The surface we are looking at belongs to a Cupin 2 conserved barrel domain-containing protein from leotiomyceta, and it is mostly loop, with small contributions from strand and helix. It offers aromatic rings, prolines and aliphatic side chains, interspersed with polar and charged groups. Covering it is an antibody Fv.

Here is the target: MESPPDVGVVFDHGSRITHGDAANVKKPFDAVALTMHELSPSTDYRLPRHIHMSIDTTRLVDERIMILHGVGLVEMAGEVFAVAPGSLVTTVGGVPHTFTACPAGVRLPHGIVSTGTFTMVYEYEEPTSFFPTKSTTVVKNAADYEPWEGSLDEIKFPKLTAGEVSRKGE

And here is the starting antibody: VH: EVQLQQSGPELVKPGASVKISCKTSGYTFTDYNMYWVKQSHGKSLEWIGGIILIQNQISYNQNFKGKATLTVDRSSSTAYMELRSLTSEDSAVYYCARGRIGLLFPMDHWGQGTSVTVSS VL: DIVMTQSQKFMSTSVGDRVSVTCKASQNVYKFLAWYQQKPGQSPKALIYSASKRYSGVPDRFTGSGSGTDFTLTISNVQSEDLAEYFCQQSRGAPTTFGGGTKLEIK

Folding the sequences together gives this model.
């Protein structure tokens, strides 16, 4: 599990994770939703792995996410990254991804220590829905999406301890 | 056992509003989409709109914008639909129905229906 | 909007027969097609999704077939309890739309 990159990551599929001055926002955010993810006995939010498609299911839909407070964990095509405030995550349509809050007490570069919560704003390229997937493989065409028919619990972000995240965060 | 329990029949005058409830049980409320469907007497089914609960996203059939308002109460696992400015054309049976989020629109469980009668 | 047409408004059959209900889409909906059963005085009950996949608890005498624009619900070994109206629905995109229904009488 990697700390937020200082200069960014560009994936082979075109998705990006950028931080600070390296953030490359080519379009203004058109729609904003503030979402808080927490890990606690009473608030255990872990999203299922998913992609986004247009409402008519003919197009794959990109997403942009900016981390405002706290530290999150993002899985992007099967790889997990820690994301800190000021990180911009751009997911290309069809790339399986999911999020959860980083457990409290994880040390990251630049003196950041996770608190067990994070907040983010996000925007979709166009109106979309939530399309769960077990696969970590990029879906290249909307018609290739195979609906997940099992329990969503099977594909939720694993529940991790701070120790587990720290050992993986090289 | 999945249950979608709707509020009872409504007999109302033209111009009034009604709010129909759909209380759910037997499943995780936010893991499914919630839809509303109109069935006029002797006519087919018409999709009114829906809520993608995991994303807090509401969409409406263009024909029902301004007529229907969809809301939810997550703490009670209850969906609501308000119909306003009722006319005789709004007399119908209204259903709530849930759908699996990955399938988008197919509706695997339906409420029992709420009859709305608008009389002049 | 995608128009769904069920040209057979009424059908009559006998117990033990095989009957097919047809549904035509005004444009390609691929396999995004669902079928519902509505018995008199009841709410719709889900039968089929993705053109041919049965929901749990649906008897295997109900089979869905087709893709693109032409779809069929086939009921084999019809039973007296199959007296109902059958609706198709395109699930490709918003607004999702339904066929006009086919009433099946059993005699």
């Amino acid at each position: 599990m990697e700390s937020p990159p200082d200069v960014g990551v560009v994936f082979d599929h075109g998705s990006r994770i950028t931080h600070g001055d390296a953030a490359n926002v080519k379009k203004p955010f058109d729609a904003v939703a503030l979402t808080m993810h927490e890990l606690s006995p009473s608030t255990d939010y872990r999203l299922p792995r998913h992609i986004h498609m247009s409402i008519d299911t003919t197009r794959l839909v990109d997403e942009r996410i900016m981390i405002l407070h706290g530290v999150g964990l993002v899985e992007m095509a099967g790889e997990v990254f820690a994301v800190a405030p000021g990180s911009l995550v751009t997911t290309v349509g069809g790339v399986p991804h999911t999020f959860t809050a980083c457990p409290a007490g994880v040390r990251l570069p630049h003196g950041i220590v996770s608190t067990g919560t994070f907040t983010m704003v996000y925007e979709y390229e166009e109106p979309t829905s939530f399309f769960p997937t077990k696969s970590t493989t990029v879906v290249k065409n909307a018609a290739d999406y195979e609906p997940w028919e099992g329990s969503l619990d099977e594909i939720k972000f694993p529940k991790l301890t701070a120790g587990e995240v720290s050992r993986k965060g090289e | 056992e999945v249950q979608l329990q709707q509020s009872g029949p409504e007999l109302v005058k033209p111009g009034a509003s009604v709010k129909i409830s759909c209380k759910t049980s037997g499943y995780t409320f936010t893991d499914y989409n919630m839809y509303w469907v109109k069935q006029s007497h002797g006519k087919s089914l018409e999709w009114i709109g829906g809520i993608i609960l995991i994303q807090n996203q509401i969409s409406y059939n263009q024909n029902f914008k301004g007529k229907a308002t969809l809301t939810v109460d997550r703490s009670s696992s209850t969906a609501y639909m308000e119909l306003r400015s009722l006319t005789s054309e709004d007399s119908a049976v209204y259903y709530c129905a849930r759908g699996r989020i990955g399938l988008l629109f197919p509706m695997d469980h339906w409420g029992q229906g709420t009859s709305v009668t608008v009389s002049s | 909007d995608i128009v769904m047409t069920q040209s057979q408004k009424f059908m009559s059959t006998s117990v033990g027969d095989r009957v097919s209900v047809t549904c035509k889409a005004s444009q390609n909906v691929y396999k995004f097609l669902a079928w519902y059963q509505q018995k008199p005085g009841q709410s719709p009950k889900a039968l089929i999704y993705s053109a041919s996949k049965r929901y749990s608890g649906v008897p295997d005498r109900f089979t869905g077939s087709g893709s693109g624009t032409d779809f069929t619900l086939t009921i084999s070994n019809v039973q007296s309890e199959d007296l109902a109206e059958y609706f198709c629905q395109q699930s490709r995109g918003a607004p999702t739309t339904f066929g006009g229904g086919t009433k099946l009488e059993i005699k």

Every structure here is a model, and every effect on binding comes from a computed interface score, with no experiment behind it. Numbering runs sequentially along each chain. Antibody residues are always called heavy or light; all others belong to the target.

At the start, heavy Ile52, Ile54, Gln55 and Gln57, in CDR-H2, cover target Leu47, Pro48 and the stretch from Thr128 to Phe130. In CDR-H3, heavy Ile101, Leu103 and Leu104 lie against Phe130, Phe131, Pro132, Pro147 and Leu152. Heavy Arg100, light Tyr49 and light Lys53 surround Glu149. We make each mutant from the best design so far, the incumbent, and compare it with that design.

We begin with light Lys53Arg, in CDR-L2, which leaves predicted binding about the same. Lysine forms a salt bridge with target Glu149, and so does arginine. Either positive group seems to serve, and we keep the lysine.

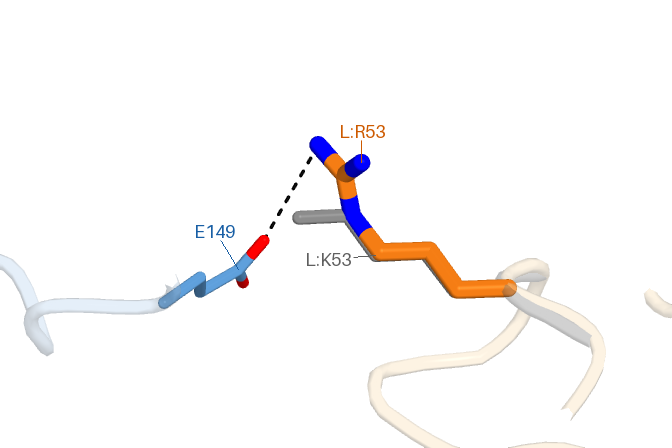
Light Lys53Arg beside target Glu149, with the old antibody laid onto the new pose, the old side chain gray, the new one orange and the target blue. Here and below, any dashes link polar atoms that lie close in one sampled model; only those that persist from model to model count as bonds in the text.

Light Tyr49Leu, in the framework, performs much like the incumbent in silico. The tyrosine hydrogen-bonds to Glu149 and rests against it, whereas leucine makes no lasting contact. Elsewhere, heavy Arg100 reaches Leu152 and heavy Gly102 gains a backbone hydrogen bond with Phe130, while heavy Leu103 leaves Pro147. These changes may cancel out. The tyrosine stays.

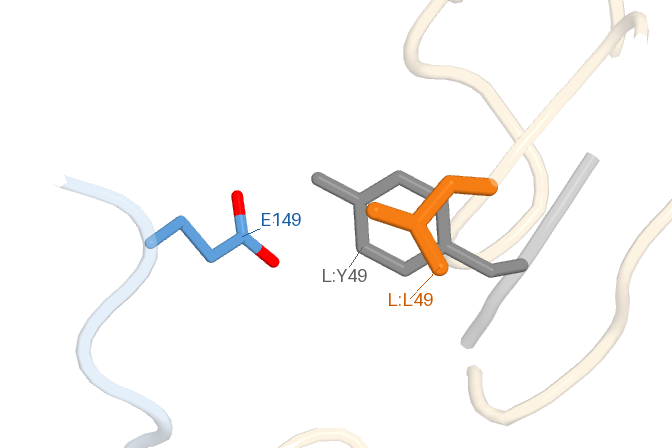
Light Tyr49Leu with target Glu149.

Heavy Gln55Phe, in CDR-H2, is predicted to impair binding. Glutamine lies against Ser129 and Phe130, but the mutant cannot be placed reliably on the target, so we have no new contacts to interpret. A rigid ring may simply be too bulky here.

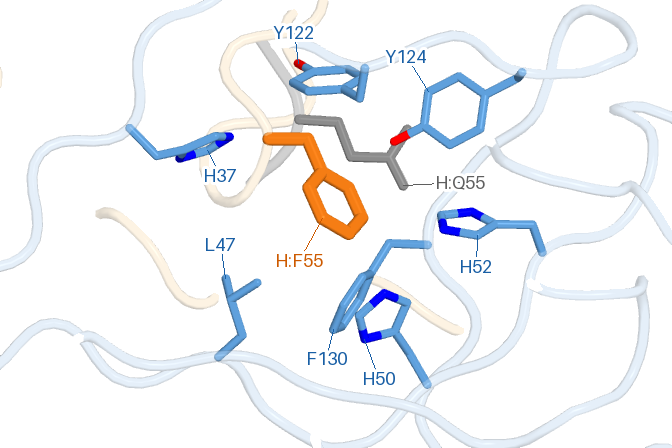
Heavy Gln55Phe among target residues including His52, Tyr122, Tyr124 and Phe130.

Now we combine heavy Ile54Val with light Phe32Leu, Arg92Glu and Gly93Ser, and the mutant is far inferior by the score. In the incumbent, heavy Ile54 nestles against Leu47, Pro48 and Phe130, and the backbone of light Arg92 hydrogen-bonds to Thr57. Light Phe32 and Gly93 only graze that same target loop. Trimming hydrophobic side chains or reversing a charge could each be costly, but without a trustworthy pose we cannot assign blame.

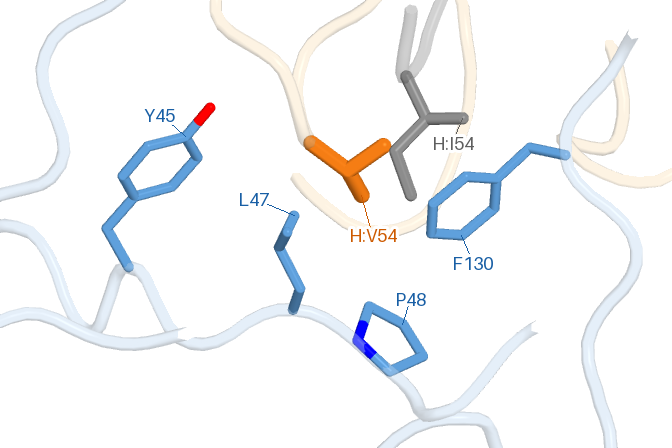
Heavy Ile54Val with target Tyr45, Leu47, Pro48 and Phe130.

Heavy Leu103Phe, in CDR-H3, is expected to enhance affinity. Leucine touches only Pro147, while phenylalanine extends across Pro147 and Glu149. Aromatic faces sit well against proline rings, which may explain the gain. The neighbors respond too: heavy Arg100 forms a salt bridge with Glu149, heavy Gly102 makes a backbone hydrogen bond with Phe130, and heavy Leu104 reaches Thr57. This mutant becomes the incumbent.

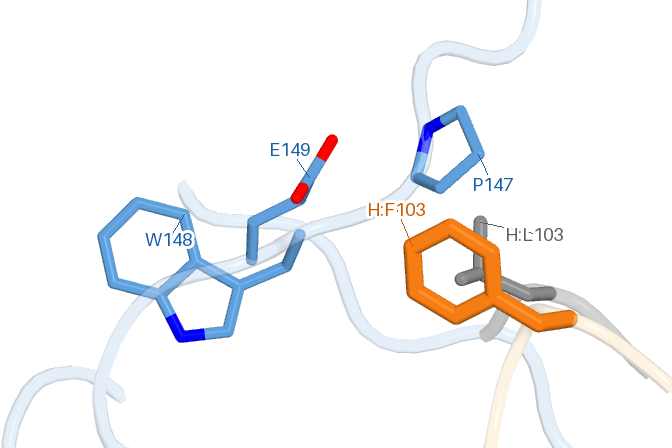
Heavy Leu103Phe with target Pro147, Trp148 and Glu149.

Heavy Asp31Ile, Ile54Phe, Arg100Pro and Gly102Ser together underperform by a wide margin in silico. In the incumbent, heavy Asp31, in CDR-H1, pairs with Lys156, and heavy Arg100 with Glu149. Neither replacement can form a salt bridge. The mutant also adds bulk beside Leu47 and Pro48, and probably restricts the CDR-H3 backbone. No dependable pose emerges, so all these explanations remain open.

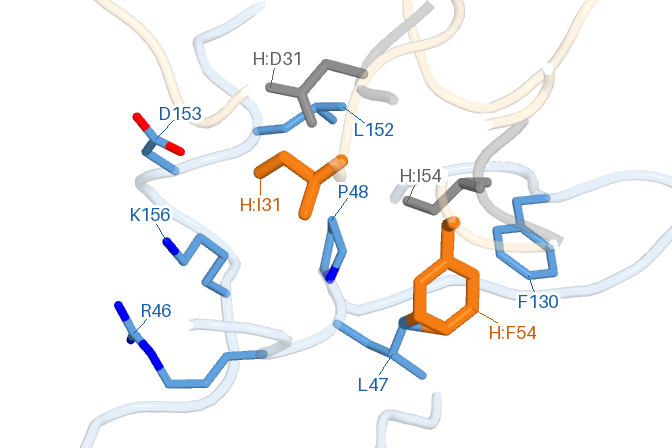
Heavy Ile54Phe and Asp31Ile with target residues including Leu47, Pro48, Phe130, Leu152 and Lys156.

With heavy Gln57Leu, in CDR-H2, we expect reduced affinity. The glutamine amide hydrogen-bonds to the backbone of Thr128; leucine can only lean against Thr128 and Tyr124. Heavy Arg100 also exchanges its salt bridge for a hydrogen bond to the Glu149 backbone. The added packing apparently does not repay these changes, and we keep the glutamine.

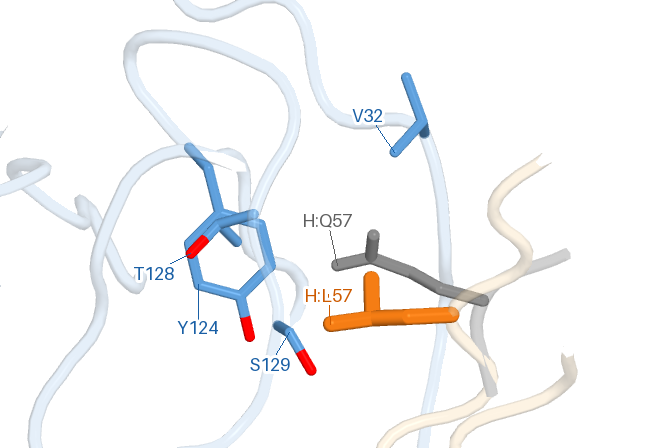
Heavy Gln57Leu with target Val32, Tyr124, Thr128 and Ser129.

Heavy Phe103Lys is inferior to the incumbent by the score. Lysine does form a salt bridge with Glu149, but heavy Arg100 loses its own, and the packing against Pro147 disappears. Heavy Gln57 also loses its hydrogen bond to Thr128, and heavy Leu104 leaves Thr57. Beside an acid already supplied with partners, another positive charge seems a poor exchange for a ring.

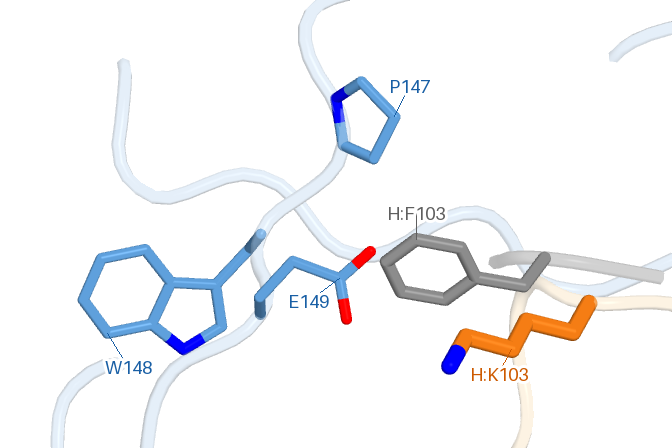
Heavy Phe103Lys with target Pro147, Trp148 and Glu149.

Heavy Phe103Tyr makes little difference to predicted binding. The ring still lies on Pro147, and the residue now hydrogen-bonds to Glu149. Heavy Arg100 again gives up its salt bridge, bonding instead to the backbone of Trp148 and Gly150. Since that happens here with no net cost, the missing ring looks like the better explanation for the lysine result. Phenylalanine stays.

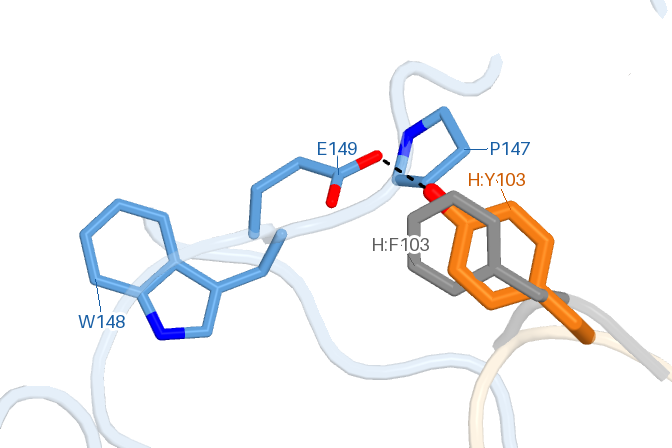
Heavy Phe103Tyr with target Pro147, Trp148 and Glu149.

Back in CDR-H2, heavy Gln55Thr is predicted to impair binding. In the current incumbent, this glutamine hydrogen-bonds to Tyr124 and, through its backbone, to Tyr122, while lying against Tyr124, Ser129 and Phe130. The shorter, branched threonine retains only the Phe130 contact. It probably suffers for surrendering both hydrogen bonds and packing with nothing in return.

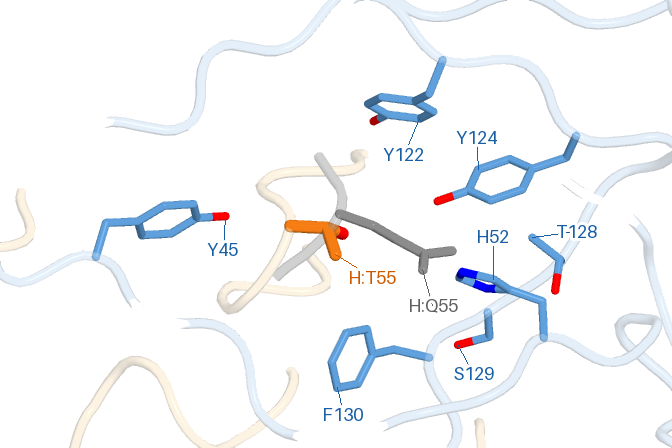
Heavy Gln55Thr among target residues including Tyr122, Tyr124, Ser129 and Phe130.

A mutant carrying heavy Asp31Glu, Gln55Met, Phe103Tyr and Phe105Ile underperforms in silico. Heavy Glu31 lacks the salt bridge to Lys156 and sits near Asp153, a like charge. Heavy Met55 packs broadly but has none of the glutamine's hydrogen bonds. The pose also shifts: heavy Tyr103 moves to Ile55, Ser129 and Phe131, while heavy Ile105 takes over Pro147. Charge repulsion may contribute, though too much moves for us to single out a cause.

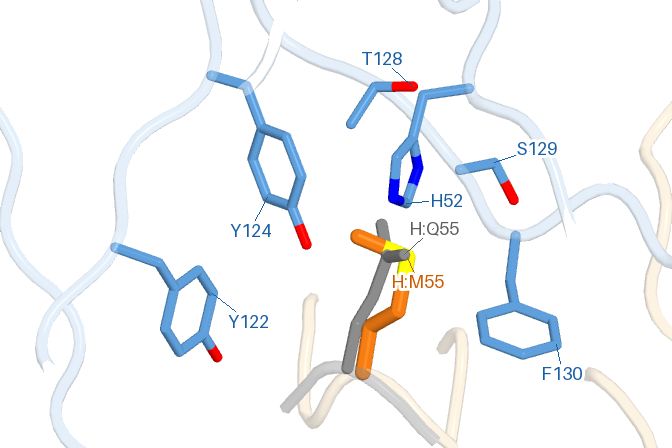
Heavy Gln55Met with target His52, Tyr122, Tyr124, Thr128, Ser129 and Phe130.

Combining heavy Asp31Asn, Ile54Leu, Gln55Pro and Phe103Met is expected to reduce affinity. Each site gives something up. Neutral heavy Asn31 stays on Leu152 but has no salt bridge, heavy Leu54 retains only Leu47, heavy Pro55 only Tyr124, and heavy Met103 finds no stable partner. The hydrogen bonds from heavy Gly102 and light Tyr49 go as well. This general thinning of the interface plausibly explains the result, and the incumbent stands.

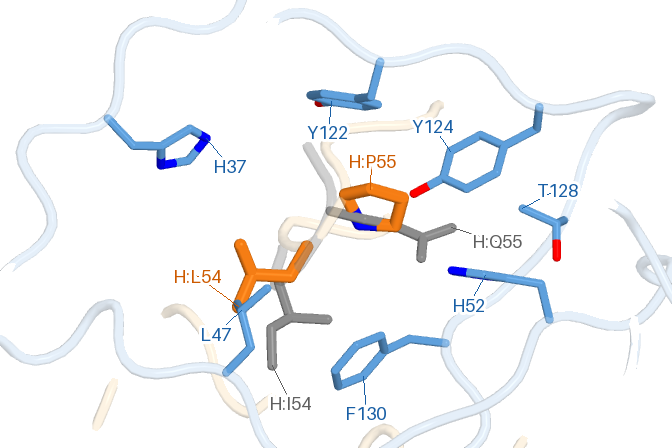
Heavy Gln55Pro and Ile54Leu with target residues including Leu47, Tyr124 and Phe130.

Heavy Gln55Phe, now made alongside heavy Phe103, is predicted to impair binding severely. The ring replaces a glutamine that is hydrogen-bonded to Tyr122 and Tyr124, and once more the antibody's placement is uncertain. Seeing a loss in both backgrounds strengthens the inference that phenylalanine fits poorly here.

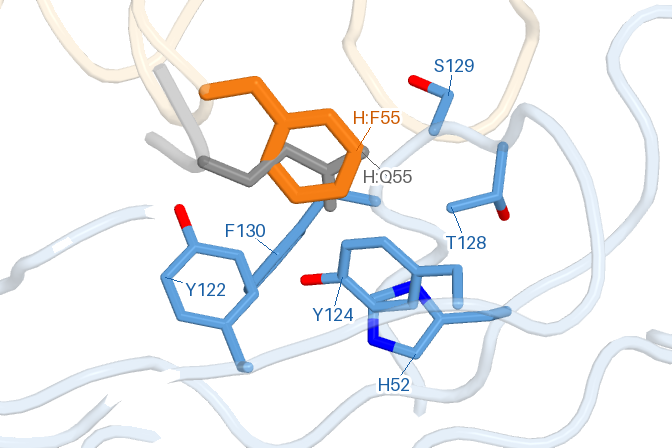
Heavy Gln55Phe with target His52, Tyr122, Tyr124, Thr128, Ser129 and Phe130.

Heavy Asn33Val, in CDR-H1, is roughly level with the incumbent by the score. Asparagine only brushes Ser129, and valine makes no persistent contact, so there seems to be little at stake in this setting. We retain the asparagine.

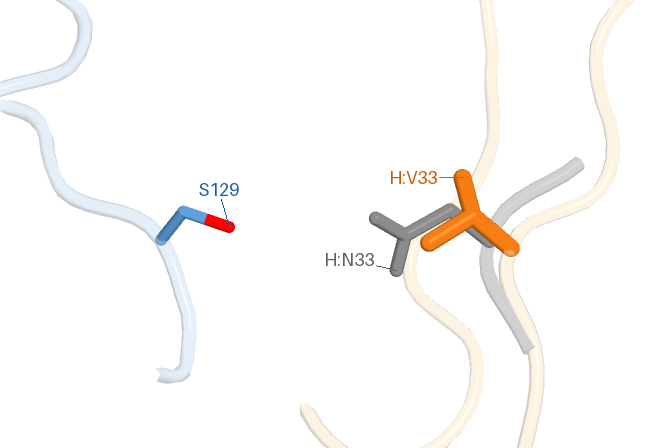
Heavy Asn33Val with target Ser129.

Heavy Phe103Pro underperforms the incumbent in silico. The antibody shifts, and proline meets Phe131, Tyr145 and Pro147 but not Glu149. Its neighbor, heavy Leu104, comes away from both Thr57 and Phe131, and heavy Arg100 loses its salt bridge. Proline removes the aromatic face and constrains the backbone, so its new contacts probably come at the expense of the surrounding loop.

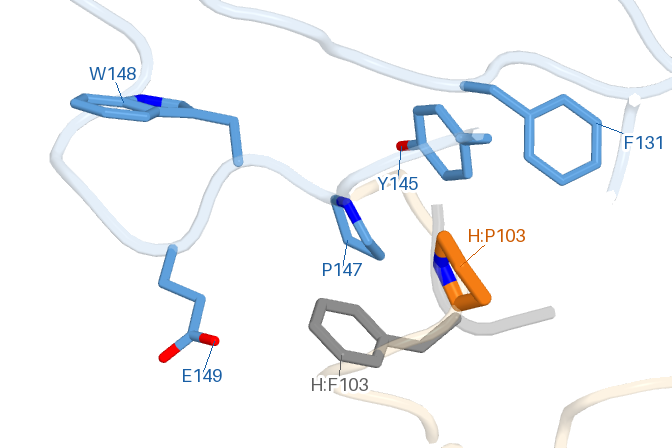
Heavy Phe103Pro with target Phe131, Tyr145, Pro147, Trp148 and Glu149.

Heavy Ile101Leu, also in CDR-H3, is predicted to improve binding. Both isomers lie against Phe130 and Pro132, and the only other change is that heavy Gln55 loses touch with Phe130. The contacts do not explain this gain, although moving the branch point might allow a more comfortable fit. We carry the leucine forward in a new incumbent.

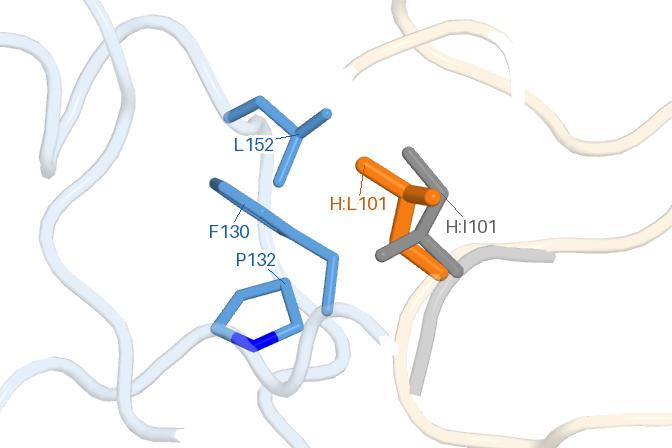
Heavy Ile101Leu with target Phe130, Pro132 and Leu152.

Heavy Ile52Tyr, Ile54Leu, Gln55Ala and Pro106Ala together are superior by the score. Heavy Tyr52 keeps Ser129 and extends to target Ile55. Heavy Leu54 holds Pro48 and Phe130 but releases Leu47. Heavy Ala55 lacks the glutamine's hydrogen bonds, yet tucks against Tyr124, Thr128, Ser129 and Phe130. Heavy position 106, in CDR-H3, has no sustained contact before or after.

Around them, heavy Asn33 gains a hydrogen bond to Ser129, heavy Gln57 trades its hydrogen bond for packing against Tyr124 and Thr128, and heavy Gly102 loses its bond to Phe130. Perhaps a small residue at heavy 55 lets CDR-H2 settle closely while the tyrosine widens its reach. The credit belongs to the set, however, and we keep all four mutations.

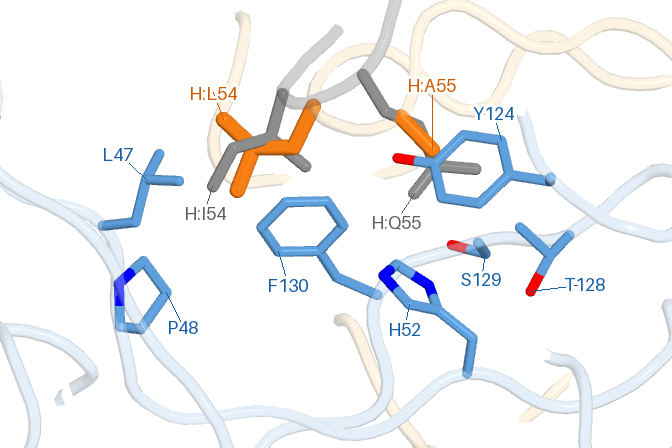
Heavy Gln55Ala and Ile54Leu with target residues including Pro48, Tyr124, Thr128, Ser129 and Phe130.

That mutant is our best design overall. It carries heavy Ile52Tyr, Ile54Leu, Gln55Ala, Ile101Leu, Leu103Phe and Pro106Ala, with the light chain unchanged. It far outperforms the starting antibody in silico, and its interface is modelled with confidence.

Here is its sequence: VH: EVQLQQSGPELVKPGASVKISCKTSGYTFTDYNMYWVKQSHGKSLEWIGGIYLLANQISYNQNFKGKATLTVDRSSSTAYMELRSLTSEDSAVYYCARGRLGFLFAMDHWGQGTSVTVSS VL: DIVMTQSQKFMSTSVGDRVSVTCKASQNVYKFLAWYQQKPGQSPKALIYSASKRYSGVPDRFTGSGSGTDFTLTISNVQSEDLAEYFCQQSRGAPTTFGGGTKLEIK

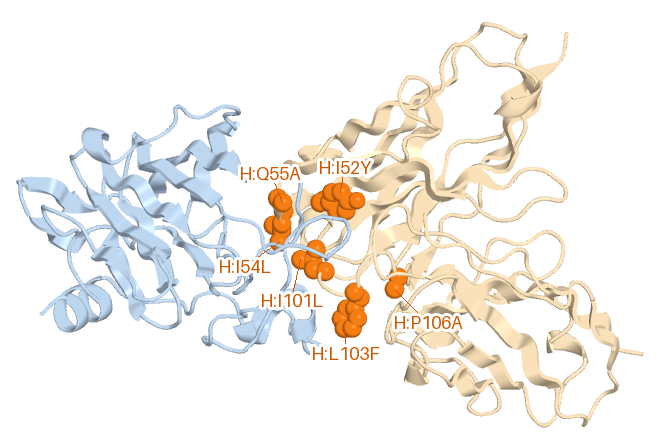
The whole final complex, with the target pale blue, the antibody pale orange and the side chains that differ from the start as orange spheres.

So what does this target want from a binder? In CDR-H3, the predictions favor an aromatic ring at heavy 103 against Pro147, with phenylalanine and tyrosine about equal, and leucine over isoleucine at heavy 101, beside Pro132. In CDR-H2, they favor close packing over Tyr124 and Thr128 through Phe130. Heavy Tyr52, Leu54 and Ala55 supply it as a group, tested together with heavy Ala106, and glutamine is preferred to leucine at heavy 57.

Around this core, the favored design keeps complementary charges: heavy Asp31 for Lys156, and heavy Arg100 and light Lys53 for Glu149, with arginine also acceptable at light 53. Light Arg92 hydrogen-bonds to Asp56 and Thr57. The individual worth of heavy Asp31, heavy Arg100 and light Arg92 remains uncertain, since they change only in combinations.

The predictions argue against lysine or proline at heavy 103, and against phenylalanine or threonine at heavy 55. More broadly, they favor judging a side chain together with its neighbors, because on this surface a new salt bridge or extra packing can come with losses elsewhere in the interface.